# Side-chain requirements of an antibody Fv directed at a DUF1857 protein

The surface that the antibody covers on the DUF1857 domain-containing protein from Streptomycetaceae is assembled from strands, adjoining loops and a helical segment, and it mixes hydrophobic side chains with charged ones. All structures and outcomes described here are computed predictions, with no measurement of binding behind them.

Target sequence: MRTISATVPVNEPGRPDEVHLDRDDVWAGLLDKAQNAVPYVAGMQECTVVERRPDGLVREVVIHGERIREEVVFHPKRRVTFSRHDERATWLIHNDIAEDENGLTLTFSATMEIEEGEEGDGQAARVRVGYLEALRTTLARTRENVAAGSMVSVG

Starting Fv: VH: EVQLVESGGSVVQPGRALRLSCAASGIKFRLFRMYWVRQAPGKGLEWLGYIDGVGDTAYYADSVKGRFTISRDNSKNTLYLQMNSLRIEDTAVYYCAKDLFRFPDFPFLIGVWGQGTTVTVSS VL: QSVLTQPRSVSGSPGQSVTISCTGTSSNNFGKNDASWYQQHPGKAPKFMIYDANERSSGVPDRFSGSKSGNTASLIISGLQAEDEADYYCSSQANNNTMVFGGGTQLTVL

In silico complex, binder last:
Amino acid sequence: MRTISATVPVNEPGRPDEVHLDRDDVWAGLLDKAQNAVPYVAGMQECTVVERRPDGLVREVVIHGERIREEVVFHPKRRVTFSRHDERATWLIHNDIAEDENGLTLTFSATMEIEEGEEGDGQAARVRVGYLEALRTTLARTRENVAAGSMVSVG
Amino acid sequence: EVQLVESGGSVVQPGRALRLSCAASGIKFRLFRMYWVRQAPGKGLEWLGYIDGVGDTAYYADSVKGRFTISRDNSKNTLYLQMNSLRIEDTAVYYCAKDLFRFPDFPFLIGVWGQGTTVTVSS
Amino acid sequence: QSVLTQPRSVSGSPGQSVTISCTGTSSNNFGKNDASWYQQHPGKAPKFMIYDANERSSGVPDRFSGSKSGNTASLIISGLQAEDEADYYCSSQANNNTMVFGGGTQLTVL
């Protein structure tokens, strides 16, 4: 089992024209991503909520032509957890809102089984690059929604 | 070590059917998307289609759609290509291939190839 | 007909560098998809060389490298050796959950 992660600042210094996001804004973006992931995730073709729960939901997604069922748990304003329990892989994904000395941060992480050696290192590198892109997309879309006065309903 | 071994290639007449097999070893076969690719004599590579790890979903190139069927038996670690209504232009070396990564979150990427089996369609 | 365009042939002398290009169309470009590259010696199965534009497969010498600029991917072979004489194919994921190969490039080592 290996954990791969990427972290970006929510509000980058030197971008005075960008809408400032607070923790509630970022949380709303993560809730939208959990329920309507197609605009946020490369290769995602479909995202359907099939069950709602007090602390989360179950969704079915189609990624690169394959249908996957994901269980999603919300830890309000702190973390969204995605888990898959199928024969292809057992893995755990977290989207975390935190702070460091420079302000709010957003981290996407995955814990999964990967092969040892160069093939597995390639998997890990690809996950990390994909997460950097997904982090930037998530924040950009969240800013667009805040600027337009749009808010995602709590699921 | 991953190995893919195709079999079932032969000489057949136009209009006939033929089934190719690909035996996989050295992997958890059910975790990987699998592909068929062919190469006509003196020509380039042509992607034919893929099947997902569980065997529920397959996609085909337009050139073979409706005539060819990809299936798999995960209990036997075997991939199949059923070819119906064979035509002279189906003459080729047929390769099976394995996706490089086992997770569906990655784009399609052919990693490991078999050595191929030859199909000749002639009168 | 391939939607990925490669030169039909390239040549070089031992020790030189050669570049093999792979250009997509406006409807199938490398802005969102990355190229992979395959080597095929006569009578042999293709061998996977490069993925994600510039990542080498296990066991591929570091004199093989890839790059992407705009709608063109490139395979660069430095320190050319006689055993590099082969056909080279680029590939990309295409629309509708499909893949496509380029037409192939014959490399001759003189």

The prefixes H: and L: mark heavy- and light-chain residues, numbered sequentially rather than by an antibody scheme. Unprefixed residues, such as the histidine H64, belong to the target. Initially, CDR-H3 supplies most contacts, reaching H64, R84, W91, M112 and the helix around R126. Each mutant is compared with the parent sequence, meaning the best design up to that point.

## 1. Mutant H:F106L

With H:F106L in CDR-H3, the modelled interface improves, and the change is carried forward. Leucine keeps the phenylalanine's backbone hydrogen bond to H64 and its contacts with R126 and V127. Elsewhere, H:Y50 and L:Q93 gain hydrogen bonds to H64 and L:N96 meets G43, while H:D105 loses its backbone bond to H64. The smaller side chain may let neighbouring loops settle closer.

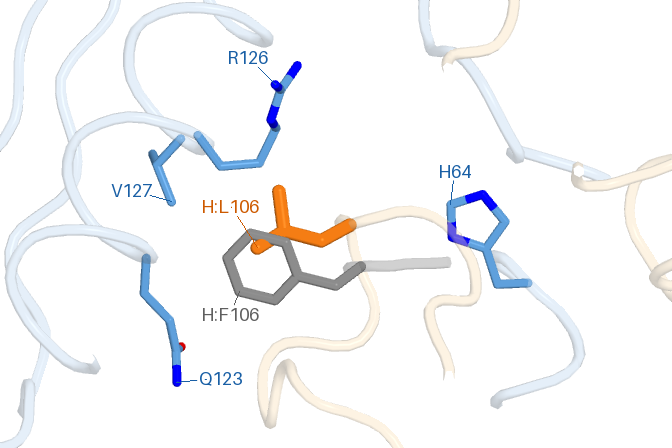
H:F106L beside H64, Q123, R126 and V127, with the old side chain gray, the new one orange and target residues blue. In every panel, a dashed line is a polar contact in that particular model; the text goes by what most predictions agree on, which may be fewer bonds.

## 2. Mutant H:L31R

The CDR-H1 change H:L31R leaves predicted affinity about level and is not kept. Leucine rests against R88, whereas arginine finds no stable partner, perhaps because the two positive charges repel. New CDR-H3 contacts, including a salt bridge from H:R102 to E113, may offset the loss.

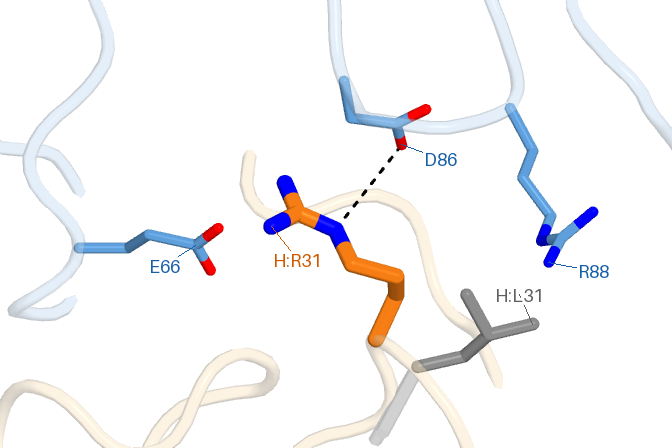
H:L31R with target residues E66, D86 and R88.

## 3. Mutant H:F103Y

H:F103Y, in CDR-H3, ranks lower than the parent sequence. Both rings lie against W91, M112 and Q123, and tyrosine adds a hydrogen bond to the E113 backbone. In the light chain, L:Y51 parts from R126 and L:Q93 from H64. The new bond may fail to repay the cost of stripping water from a hydroxyl in largely hydrophobic surroundings.

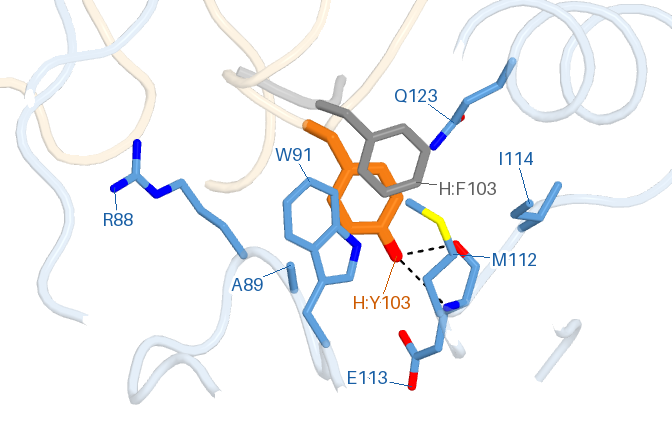
H:F103Y among W91, M112, E113 and Q123.

## 4. Mutant H:R30S

Shortening a CDR-H1 side chain through H:R30S makes little difference to the ranking, so arginine stays. Its salt bridge with E87 disappears, and serine only grazes R88, while H:R102 pairs with E113. The E87 bridge thus appears replaceable. The light-chain losses seen with H:F103Y recur here, suggesting that they alone do not explain that mutant's decline.

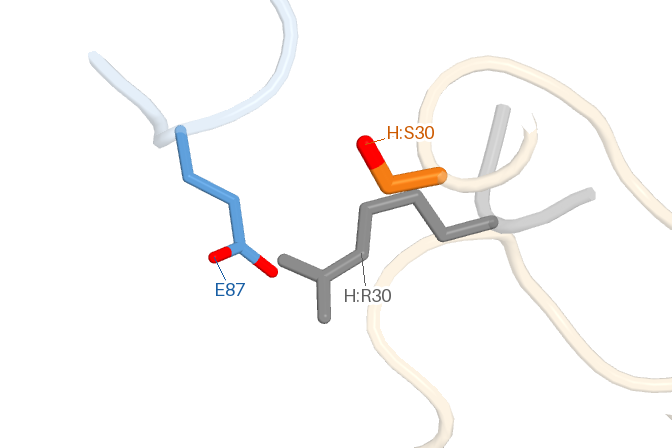
H:R30S and target residue E87.

## 5. Mutant L:Y51L

The framework change L:Y51L ranks alongside the parent sequence and is set aside. Leucine takes over tyrosine's contact with R126, so an aromatic ring seems unnecessary here. Contacts of H:F103 with Q123, L:Q93 with H64 and L:N96 with G43 lapse without evident cost.

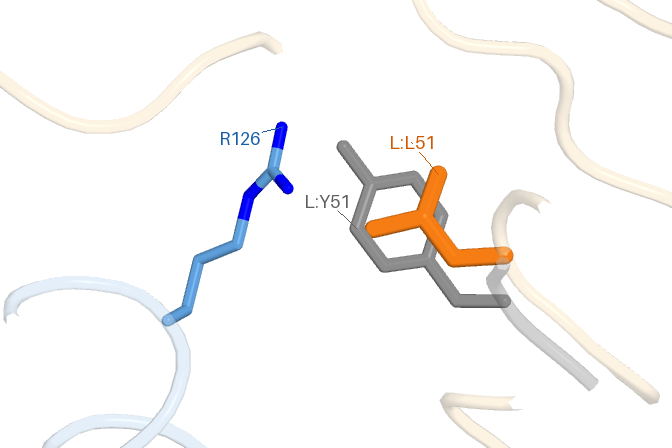
L:Y51L next to R126.

## 6. Mutant H:R30K/H:F103L

Predicted affinity falls sharply with H:R30K/H:F103L, which alters CDR-H1 and CDR-H3. In the parent sequence, H:R30 pairs with E87 and H:F103 fits against W91, M112 and Q123; the mutant cannot be placed reliably on the target. Since H:R30 tolerates serine, loss of the aromatic ring is the likelier cause, although neither change is tested alone.

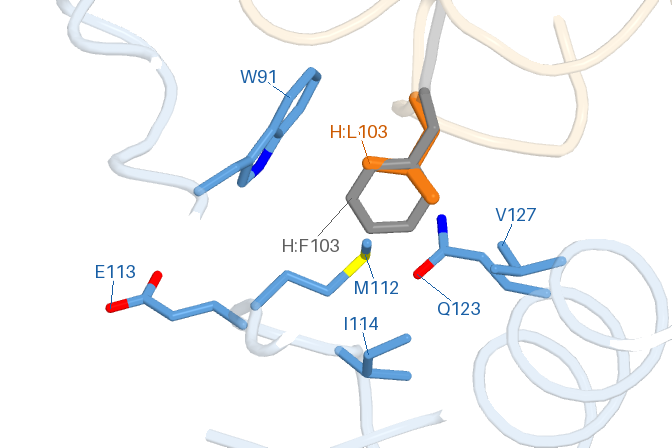
The H:F103L change with W91, M112, Q123 and V127.

## 7. Mutant H:D105A

H:D105A, in CDR-H3, is expected to reduce affinity greatly. Aspartate touches I63 and forms a salt bridge with R84, both on strands, whereas the alanine mutant yields no dependable binding geometry. The carboxylate probably anchors the loop through a charge pairing that a methyl group cannot provide.

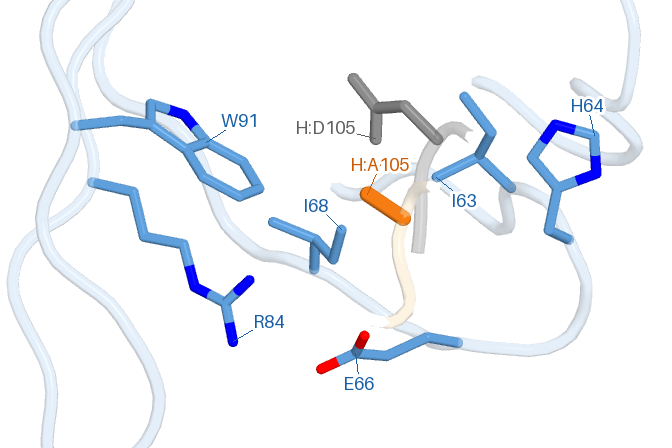
H:D105A amid I63, H64, R84 and W91.

## 8. Mutant H:R33Y

On introducing H:R33Y into CDR-H1, the modelled interface deteriorates severely. Arginine forms a salt bridge with E66, but with tyrosine the antibody's position becomes uncertain. Loss of the positive charge is a plausible reason, though poor accommodation of the rigid ring could also contribute.

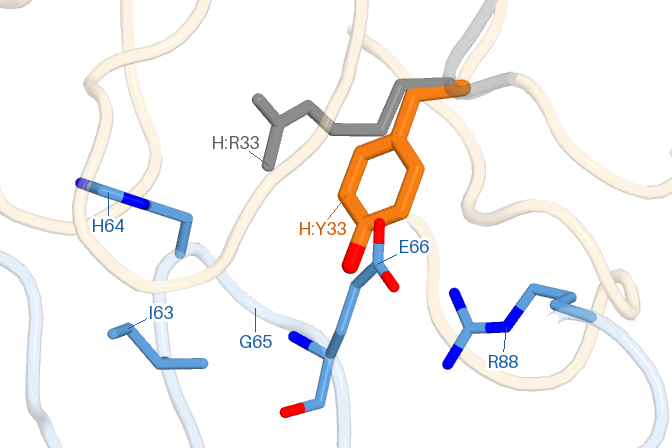
H:R33Y laid onto the pose of the parent sequence, near H64, G65, E66 and R88.

## 9. Mutant H:L31F

H:L31F in CDR-H1 has no appreciable effect on predicted affinity, and leucine is retained. Phenylalanine leans on R88 as leucine does, while H:L100 gains contact with E119 and H:F101 with G122. With aliphatic, aromatic and basic residues ranking alike, this position appears permissive.

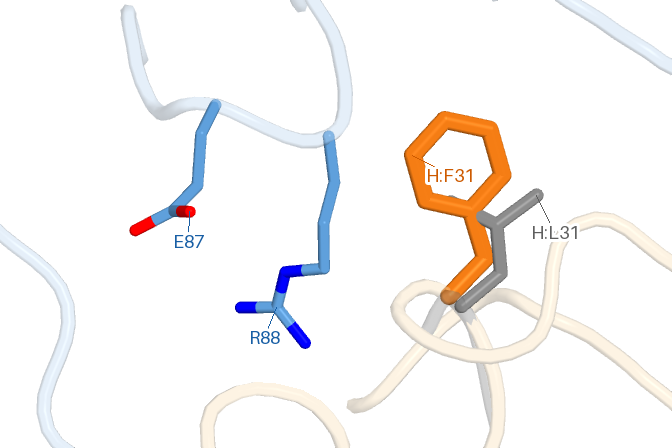
H:L31F beside E87 and R88.

## 10. Mutant H:F103L/H:L106W

The paired CDR-H3 changes H:F103L/H:L106W rank far lower than the parent sequence. Beforehand, H:F103 covers W91 and M112 while H:L106 adjoins R126 and V127; afterwards, no trustworthy complex emerges. Leucine may underfill the first site, and tryptophan may crowd the second. Both mutants containing H:F103L fare very poorly, which implicates that change without isolating it.

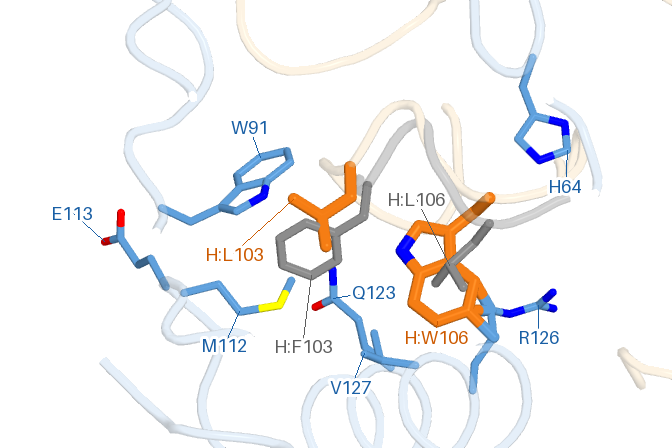
H:F103L/H:L106W with H64, W91, M112, R126 and V127.

## 11. Mutant H:L100I/H:F103Y

Predicted affinity falls with H:L100I/H:F103Y, also within CDR-H3. Isoleucine brushes E119 where leucine brushed Q123. Tyrosine keeps W91 and M112 but exchanges Q123 for V127. Because H:F103Y already ranks lower by itself, the hydroxyl could account for this result, leaving the effect of H:L100I unresolved.

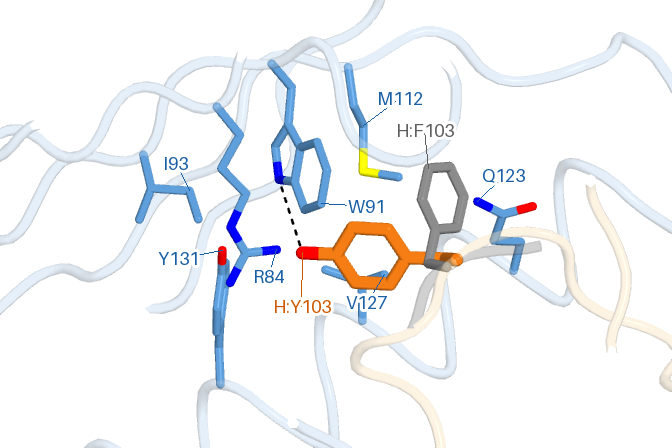
The H:F103Y change among W91, I93, M112, V127 and Y131.

## 12. Mutant L:N97T

L:N97T, in CDR-L3, ranks higher and joins H:F106L in the parent sequence. Asparagine's hydrogen bond to Q45 is lost, and threonine makes only glancing contact with Q45, H64 and G65. These local contacts do not explain the gain. An indirect effect is possible, since H:L100 now reaches E119 and H:P104 meets W91.

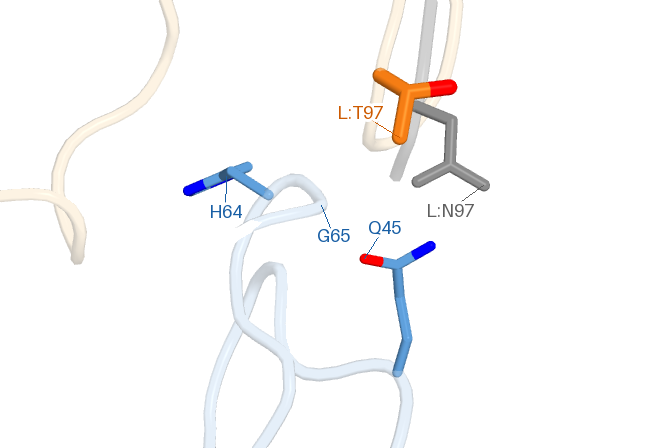
L:N97T near Q45, H64 and G65.

## 13. Mutant H:V54E

The ranking holds steady with H:V54E in CDR-H2, and the change is not adopted. Valine sits against R88, whereas glutamate lies near the similarly charged D86 and E87; H:L100 also loses E119. Exposure to solvent or the nearby R88 may soften the repulsion.

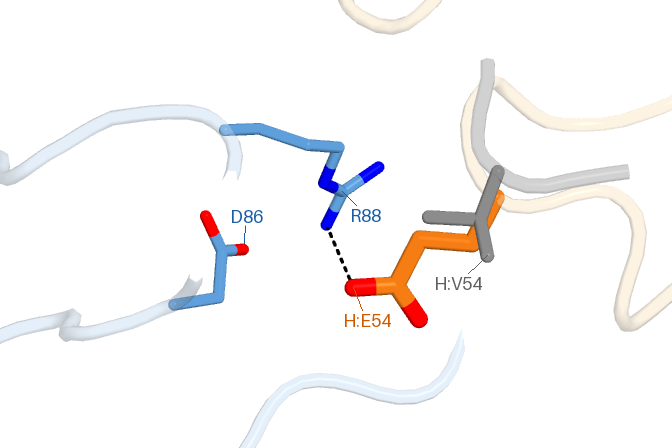
H:V54E with D86 and R88.

## 14. Mutant H:R102F

The CDR-H3 change H:R102F is expected to enhance affinity and enters the parent sequence. Although arginine pairs with E113 in some earlier models, it now merely skims A89, E113 and Q123. Phenylalanine lies against Q123, and both its backbone and that of H:F103 form hydrogen bonds to this residue. Replacing a flexible, loosely engaged charge with a ring may seat the loop better against the helix.

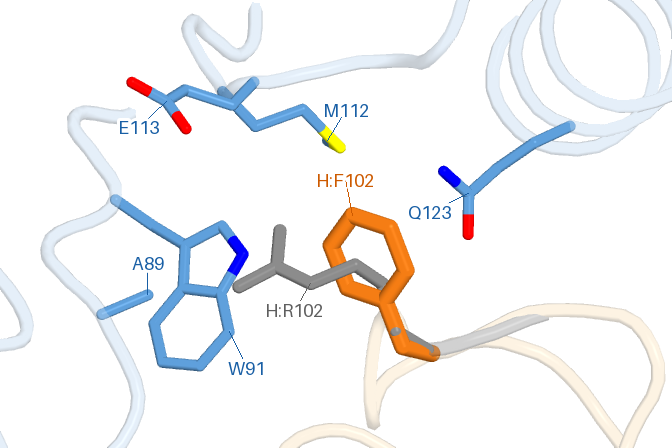
H:R102F alongside A89, W91, M112, E113 and Q123.

## 15. Mutant H:G55D

With H:G55D in CDR-H2, predicted affinity falls steeply, so glycine remains. It has no persistent target contact, and the mutant has no reliable placement, so contacts offer no explanation. The loop may need glycine's backbone freedom, or may accommodate a charge poorly at this point.

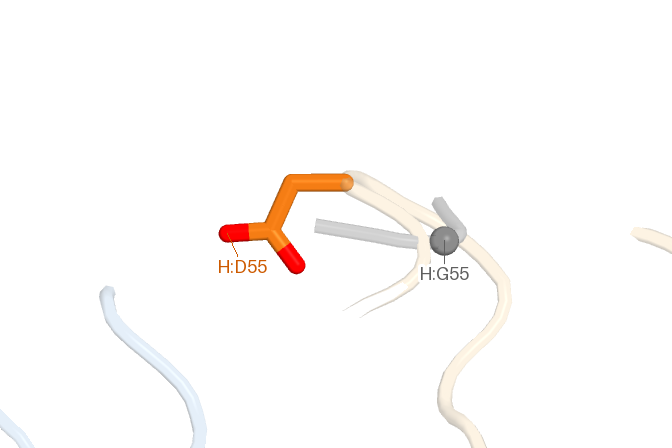
H:G55D, with no target residue close enough to be drawn.

## 16. Mutant H:D52N/L:N96P

The modelled interface improves with H:D52N/L:N96P, in CDR-H2 and CDR-L3, and both changes are kept. Aspartate places a negative charge against E66, whereas asparagine preserves the contact and forms a hydrogen bond. Proline retains the contacts of L:N96 with G43 and Q45 and adds H64. Elsewhere, H:K28 gains a salt bridge with E113. Relief of repulsion and a stiffer CDR-L3 are both plausible, but their contributions cannot be separated.

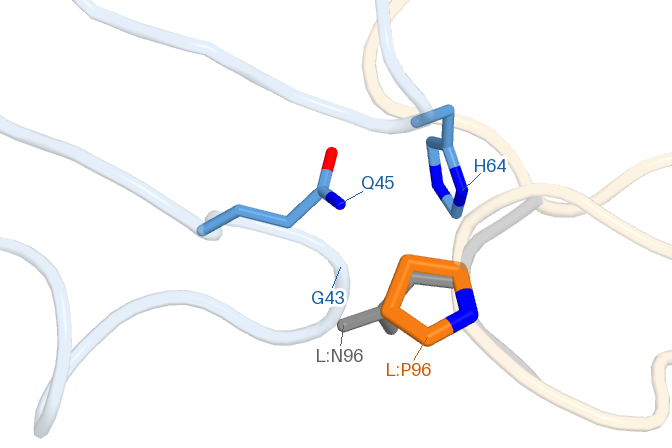
The L:N96P change beside G43, Q45 and H64.

## The resulting design and the target's preferences

The best design overall carries H:D52N/H:R102F/H:F106L/L:N96P/L:N97T and ranks far higher than the starting Fv, with a confidently predicted interface.

Final Fv: VH: EVQLVESGGSVVQPGRALRLSCAASGIKFRLFRMYWVRQAPGKGLEWLGYINGVGDTAYYADSVKGRFTISRDNSKNTLYLQMNSLRIEDTAVYYCAKDLFFFPDLPFLIGVWGQGTTVTVSS VL: QSVLTQPRSVSGSPGQSVTISCTGTSSNNFGKNDASWYQQHPGKAPKFMIYDANERSSGVPDRFSGSKSGNTASLIISGLQAEDEADYYCSSQANPTTMVFGGGTQLTVL

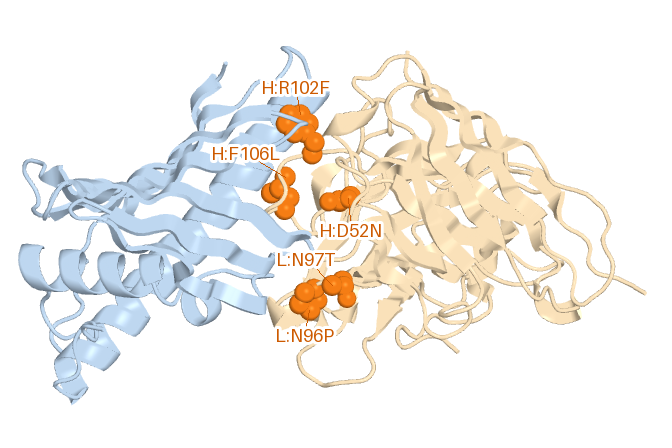
The whole final complex, with the target pale blue, the binder pale orange and side chains that differ from the start as orange spheres.

The predictions favor a largely hydrophobic CDR-H3 with a well-placed acidic anchor. They prefer phenylalanine at H:102 against Q123, phenylalanine at H:103 against W91, M112 and V127, aspartate at H:105 opposite R84, and leucine over phenylalanine at H:106 beside R126 and V127.

Around this core, they favor threonine at L:97 and, as a pair, neutral asparagine at H:52 facing E66 with proline at L:96 near H64. Arginine at H:33 and glycine at H:55 are best preserved, although neither is among the final model's contacts. H:30, H:31, H:54 and L:51 each tolerate the single changes tried, without benefit.

The models disfavor a hydroxyl on the H:103 ring, combinations that shrink that ring to leucine, removal of the H:105 carboxylate, tyrosine at H:33 and aspartate at H:55.